# Fitting a minibinder to a peptidoglycan domain protein

The surface this binder covered, on a peptidoglycan domain protein, combined an aromatic and aliphatic patch with a stretch of hydroxyl groups and positive charges. The 78-residue minibinder began with its first two helices against the patch and its fourth along the polar stretch. Every structure and effect on binding described here came from computational prediction, not laboratory measurement.

Target: MANHKELIPKILKWEGGFVWNKNDKGGATNSGVTLTTFRSVYGRNKTVNDLKKMTQEQWEYIFKTRYWDKWNGDSIDNQAIADFVIDWYWHSGIYGIKYPQQILGVEADGIVGKKTLAAINNHPFPEELFKALWERRKKQFDNIIKNNPKQKVFYKGWMNRIQDFKYE

Starting binder: VLTFDESDYLSGDGTRWRPEIDLAILAQSGGDEEFEAEAQDIYEQLQEAEDEDDDEAFDALIDRAERAEAELRARRAQ

Predicted structure:
């Protein structure tokens, strides 16, 4: 069964540390966690300084409860597939569930239930599944650039991120 | 009517938990009119809270979206 602790360093590799652009509506972030998200989990009284001092344990709790568990990662047998689809969900929101569901041939409802888990765990060709998932994620990036060419400046970083995931 | 595309999560400012967007997309996918109306109301008020720099209202709306999403997921995860 997949272990969320194996995915954590792979995600953190691509996340910047603490960033606060006061002109940016997004506000402060630390390692991919916004102040809004931090407050939603740890309380409305949390400040930018509290976010800056966020511990790894605090970060891991957010990742586990808001991402790994929503994918039911503990119920996925294949670590490489779990790592990839849950990084996808971290990076792309609900499309990181719906697009894998489309590739699996199950209802793409954005909810990881028994049918989604069975399609992954009983897939006869898991390496081919990983390749198909990878290509679909690339297609998402290509579509984003097609629809909003200004985002082309991020494309190399997105491709570097997904190229780092290997079926092993 | 709310519409979202593949770029609504991806930006140069990093990944973030977006329960308001998750709620809207989940509700639309299942045709859950109750939750579609909830998502619409939350999203409209989030825009107002952001425009007014009302962080307290904004955070409360995110919490409301999280609770609604959790309820929708629980109903469907049977």
């Amino acid at each position: 069964m997949a272990n969320h602790k194996e995915l954590i360093p792979k995600i953190l590799k691509w996340e910047g540390g603490f960033v606060w652009n006061k002109n940016d509506k997004g506000g402060a972030t630390n390692s991919g966690v916004t102040l809004t998200t931090f407050r939603s989990v740890y309380g409305r009284n949390k400040t930018v300084n509290d976010l800056k001092k966020m511990t790894q344990e605090q970060w891991e709790y957010i990742f586990k409860t808001r991402y790994w568990d929503k994918w039911n990662g503990d119920s996925i047998d294949n670590q490489a597939i779990a790592d990839f689809v849950i990084d996808w969900y971290w990076h792309s929101g609900i499309y990181g569930i719906k697009y894998p569901q489309q590739i699996l041939g199950v209802e793409a409802d954005g909810i990881v239930g028994k049918k989604t888990l069975a399609a992954i765990n009983n897939h006869p060709f898991p390496e081919e599944l990983f390749k198909a998932l990878w290509e679909r994620r690339k297609k998402q990036f290509d579509n984003i650039i097609k629809n909003n060419p200004k985002q082309k400046v991020f494309y190399k970083g997105w491709m570097n991120r997904i190229q780092d995931f290997k079926y092993e | 009517v709310l519409t979202f595309d593949e770029s609504d999560y991806l930006s140069g400012d990093g990944t973030r938990w977006r329960p308001e967007i998750d709620l809207a997309i989940l509700a639309q996918s299942g045709g859950d009119e109750e939750f579609e109306a909830e998502a619409q109301d939350i999203y409209e008020q989030l825009q107002e809270a952001e425009d007014e720099d009302d962080d307290e209202a904004f955070d409360a709306l995110i919490d409301r979206a999280e609770r609604a999403e959790a309820e929708l997921r629980a109903r469907r995860a049977q």

Each trial made substitutions in the running best binder, initially the starting design, and was compared with it.

## The loop and the charged contacts

The first trial combined D5Q, R16E and E50S, and predicted binding was weaker. Binder Arg16 had rested on target Thr34, and binder Glu50 on target Lys25, while Asp5 was peripheral. The variant could not be placed reliably, so the cost could not be traced to any one change.

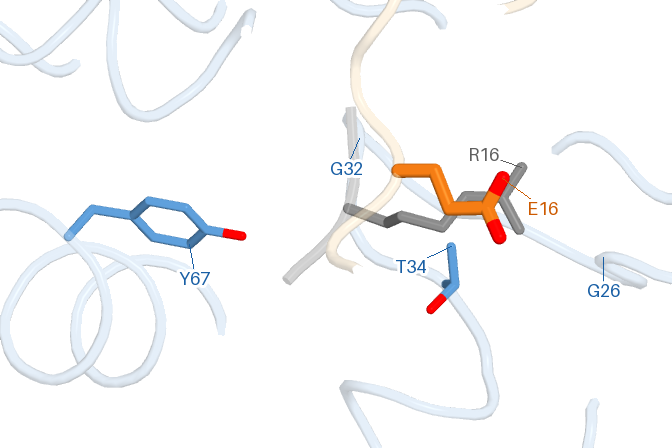
R16E near target Gly26, Thr34 and Tyr67, with the old side chain gray, the new one orange and target residues blue. In every panel, a dashed line is a polar contact in that particular model; the text follows the consensus of the predictions, so the two can differ.

F58Y, E69K and R73E together left predicted affinity about the same. Binder position 69 lost its salt bridge to target Lys70, but position 73, formerly a like charge beside that lysine, formed one. This exchange may have evened out, although contacts with target Thr36, Gly110 and Ile111 also faded.

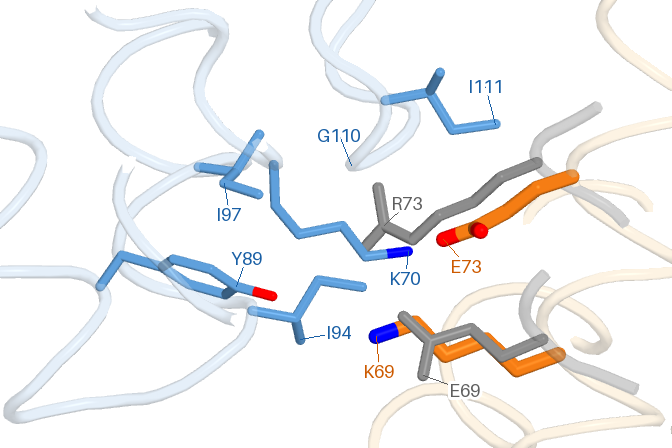
R73E and E69K with target Lys70, Tyr89 and Ile111.

With D63E alone, the modelled interface was essentially unchanged. The longer acid kept the salt bridge to target Arg44 and leaned on target Ser40 instead of hydrogen bonding to it. Either acid seemed adequate here, and the starting design remained the running best.

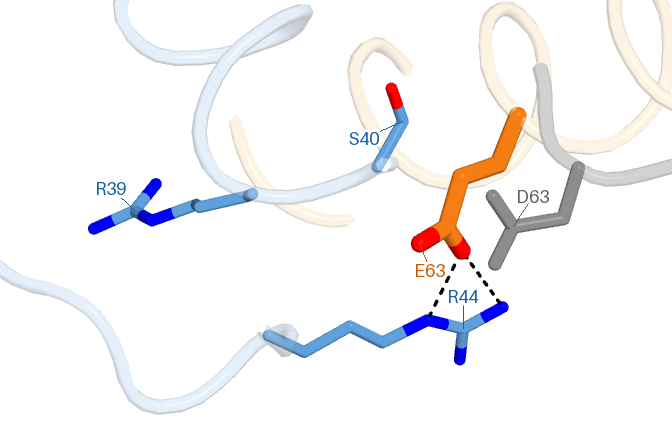
D63E beside target Arg39, Ser40 and Arg44.

## The aromatic patch and its surroundings

The combination of S7E, I25L, E56I and E69P was computed to be unfavorable. Binder Ile25 had nestled against target Ile94, Tyr95 and Lys98, and binder Glu69 had paired with target Lys70. No dependable pose emerged. Proline in the fourth helix was a plausible culprit, though it was not tested alone.

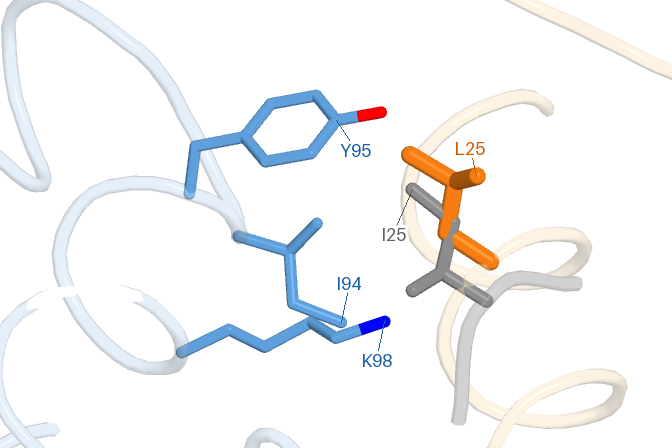
I25L against target Ile94, Tyr95 and Lys98.

Y9L, D13S, T15D and D59E made little difference to predicted binding and were not kept. Binder Leu9 still covered target Ser92 and Tyr95. Binder Asp15 hydrogen bonded to target Thr34 and Thr37 rather than the Trp90 backbone, and binder Glu59 paired with target Arg39. These gains may have offset contacts that the first helix lost with target Gln140 and Ile144.

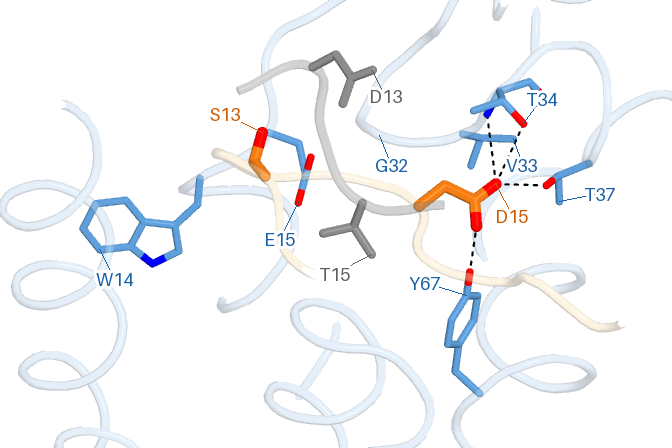
T15D and D13S near target Thr34, Thr37 and Tyr67.

Predicted affinity decreased with G12P. Binder Gly12 had only grazed target Phe154, yet the variant's position on the target became uncertain. Glycine allows backbone angles that proline forbids, so the loop may have needed that freedom.

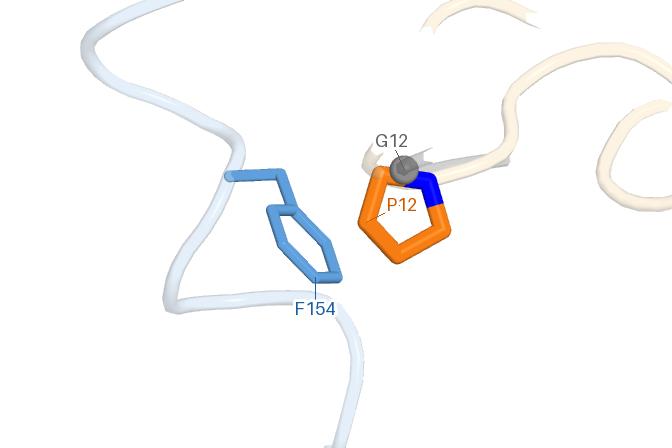
G12P near target Phe154.

Y9T was expected to hurt binding. The binder's tyrosine had lain across target Ser92, Gly93 and Tyr95, and without it no reliable complex was predicted. Since leucine had been tolerated among other changes, threonine was probably too small or polar to cover this surface.

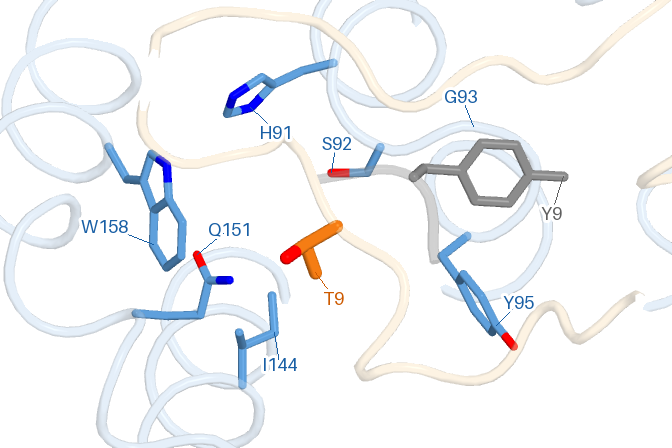
Y9T beside target Ser92, Gly93 and Tyr95.

Under E6Q, E56S, D63E and E69I, the modelled interface deteriorated. Binder Glu6 had hydrogen bonded to target Tyr99, and binder Glu69 had bridged to target Lys70. The new pose was too uncertain to interpret, though D63E's neutral showing alone cast suspicion on the others, each of which removed a negative charge.

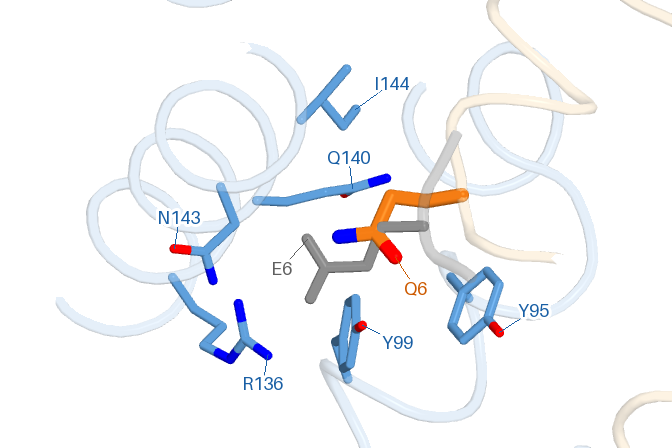
E6Q with target Tyr99, Gln140 and Ile144.

Predicted binding was also weaker for T15S, D22S, F58L and D59F. Binder Thr15 had touched target Trp90 and His91, while binder Phe58 and Asp59 had met target Thr36 and Arg44, respectively. Without a trustworthy pose, the individual effects could not be separated.

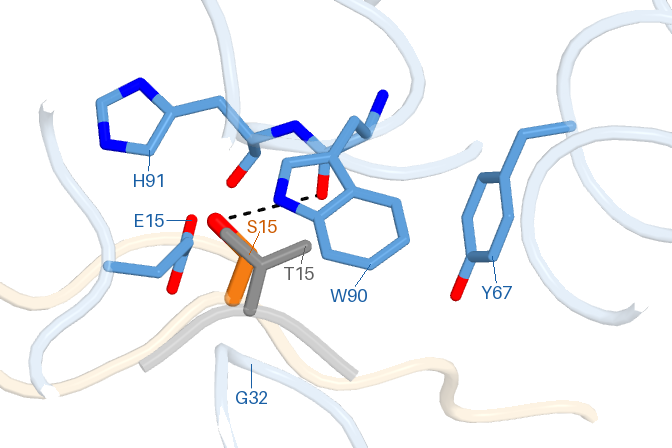
T15S near target Tyr67, Trp90 and His91.

D22I on its own was computed to be unfavorable. Binder Asp22 had only brushed target Tyr89 and Ile94, and the variant found no well-defined placement. Those faint contacts did not explain the loss, but a nonpolar neighbor evidently did not guarantee a benefit from isoleucine.

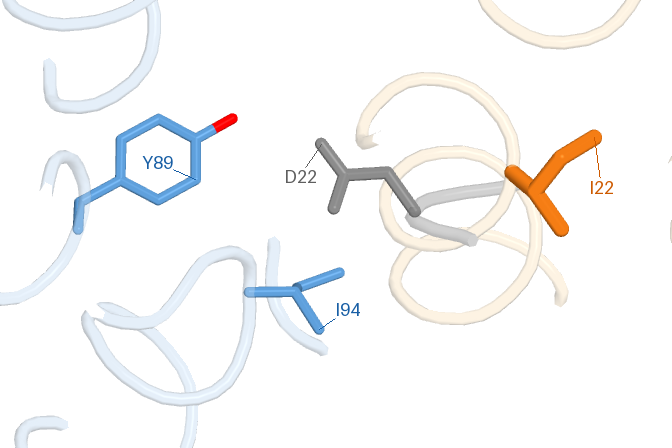
D22I, laid onto the earlier design's pose, with target Tyr89 and Ile94.

## Along the second helix

With S29T, E56D and A70D, predicted affinity increased. Binder Thr29 kept the hydrogen bond to target Lys98 and added packing against target Asp109, as its extra methyl group would allow. Binder Asp70 formed a salt bridge with target Lys70 where alanine had made no lasting contact, and binder Asp56 just reached target Arg44. No single substitution could be credited, and all three entered the running best.

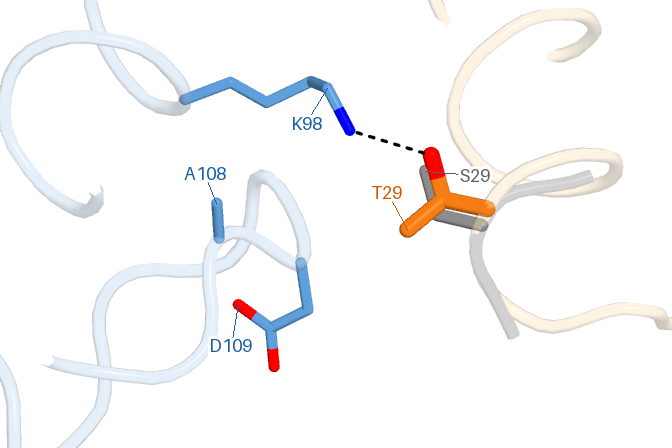
S29T with target Lys98, Ala108 and Asp109.

Next came P19A, and predicted binding was far stronger. Neither proline nor alanine made steady contact with the target. Elsewhere, binder Tyr9 gained a hydrogen bond to the backbone of target Ile94, and binder Arg16 to that of target Lys25, while binder Trp17 left target Thr37 and Ser40. Removing proline may have let the second helix and nearby loop settle differently. The substitution was carried forward.

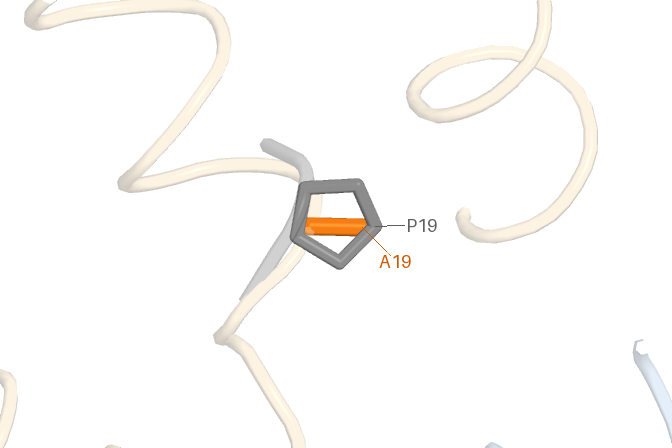
P19A, with no target residue close enough to draw.

## The first and fourth helices

The modelled interface improved with L10V, T15S, A60R and D63E, and all four joined the running best. Binder Arg60 lay against target Arg44, which alanine had scarcely reached, and binder Glu63 preserved the salt bridge to that arginine. The smaller Val10 and Ser15 made less contact, withdrawing from target His91, Trp158 and Thr34. An unfavorable approach between binder Asp13 and target Asp24 also disappeared. That relief may have contributed, but the source of the gain remained unclear.

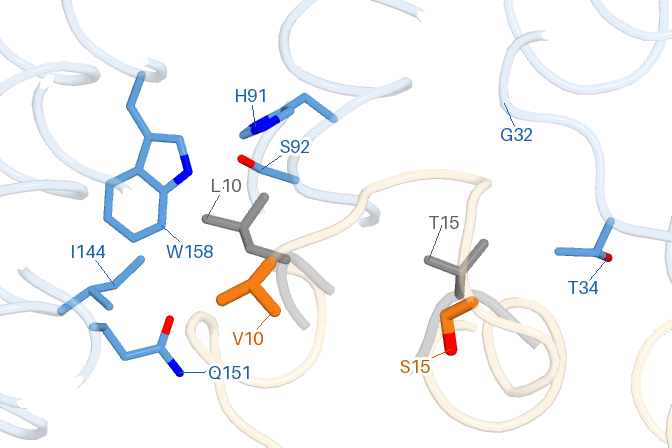
L10V and T15S near target Thr34, His91 and Trp158.

Y9F, E63D and E66Y lowered predicted affinity. Binder Phe9 retained the ring's packing but lacked the hydrogen bond to the backbone of target Ile94. Binder Asp63 no longer bridged to target Arg44, and binder Tyr66 replaced the salt bridge to target Arg66 with hydrogen bonds to it and Thr37. The lost polar pairings probably outweighed the new contacts.

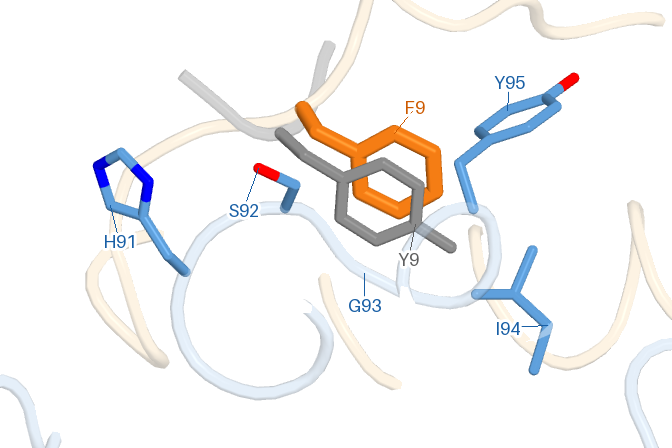
Y9F beside target Ser92, Gly93, Ile94 and Tyr95.

## The third helix and the polar stretch

Q45R left predicted binding about level and was not adopted. Neither side chain at this position in the binder's third helix engaged the target consistently, which fitted the lack of effect.

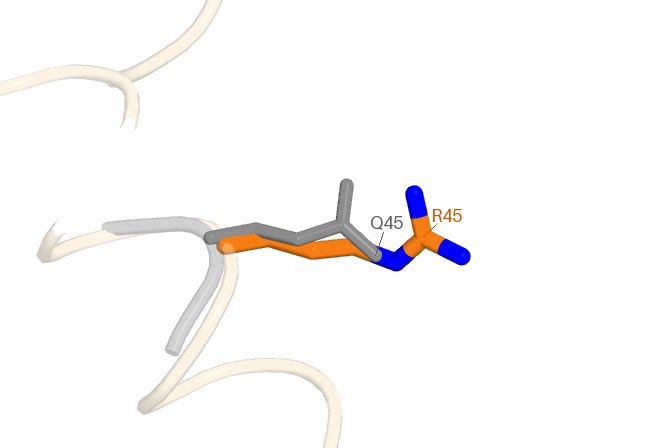
Q45R, with no target residue near enough to show.

The set R16S, D59Y, E66D and E69Q was expected to hurt. Binder Ser16 lost arginine's hydrogen bonds to target Thr36 and the Gly26 backbone. Binder Tyr59 touched target Thr36 and Arg39 but gave up aspartate's hydrogen bond and salt bridge. The shorter binder Asp66 hardly reached target Arg66, and neutral Gln69 let go of target Lys70. Together, these losses likely weakened the modelled hold on the polar stretch.

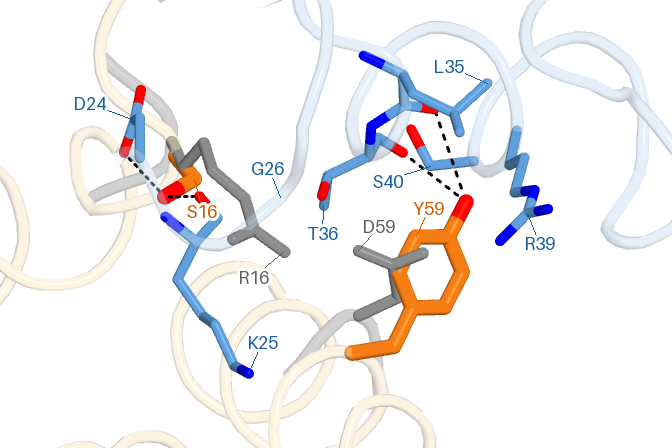
R16S and D59Y near target Gly26, Thr36 and Arg39.

## What this target wants

The best design overall carried L10V, T15S, P19A, S29T, E56D, A60R, D63E and A70D. Its predicted binding was far stronger than the starting design's, with a confidently modelled interface.

Final binder: VLTFDESDYVSGDGSRWRAEIDLAILAQTGGDEEFEAEAQDIYEQLQEAEDEDDDDAFDRLIERAERAEDELRARRAQ

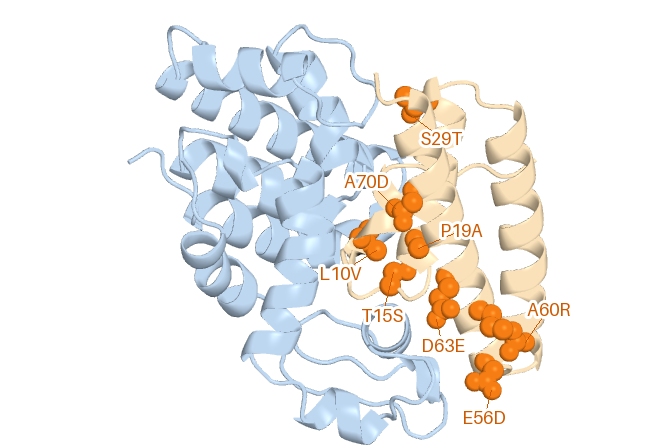
The final complex, with the target pale blue, the binder pale orange and side chains that differ from the start as orange spheres.

On the aromatic patch, the predictions favored a large side chain at binder position 9, with tyrosine both covering target Ser92, Gly93 and Tyr95 and hydrogen bonding to the Ile94 backbone. Nonpolar binder Ile25 and Leu26 covered target Ile94, flanked by hydrogen bonds from binder Glu6 to target Tyr99 and binder Thr29 to target Lys98.

Along the polar stretch, they favored acids: binder Asp59, Glu63, Glu66 and Glu69 paired with target Arg39, Arg44, Arg66 and Lys70, respectively. The binder's long Arg16 and Arg18 reached the target's backbone. Much of this evidence came from grouped substitutions or final contacts, so it supported the pattern more than any single residue.

The clearest predicted preferences were for alanine over proline at binder position 19, and against proline at 12, threonine at 9 and isoleucine at 22. The models also discouraged removing several of the fourth helix's salt bridges at once.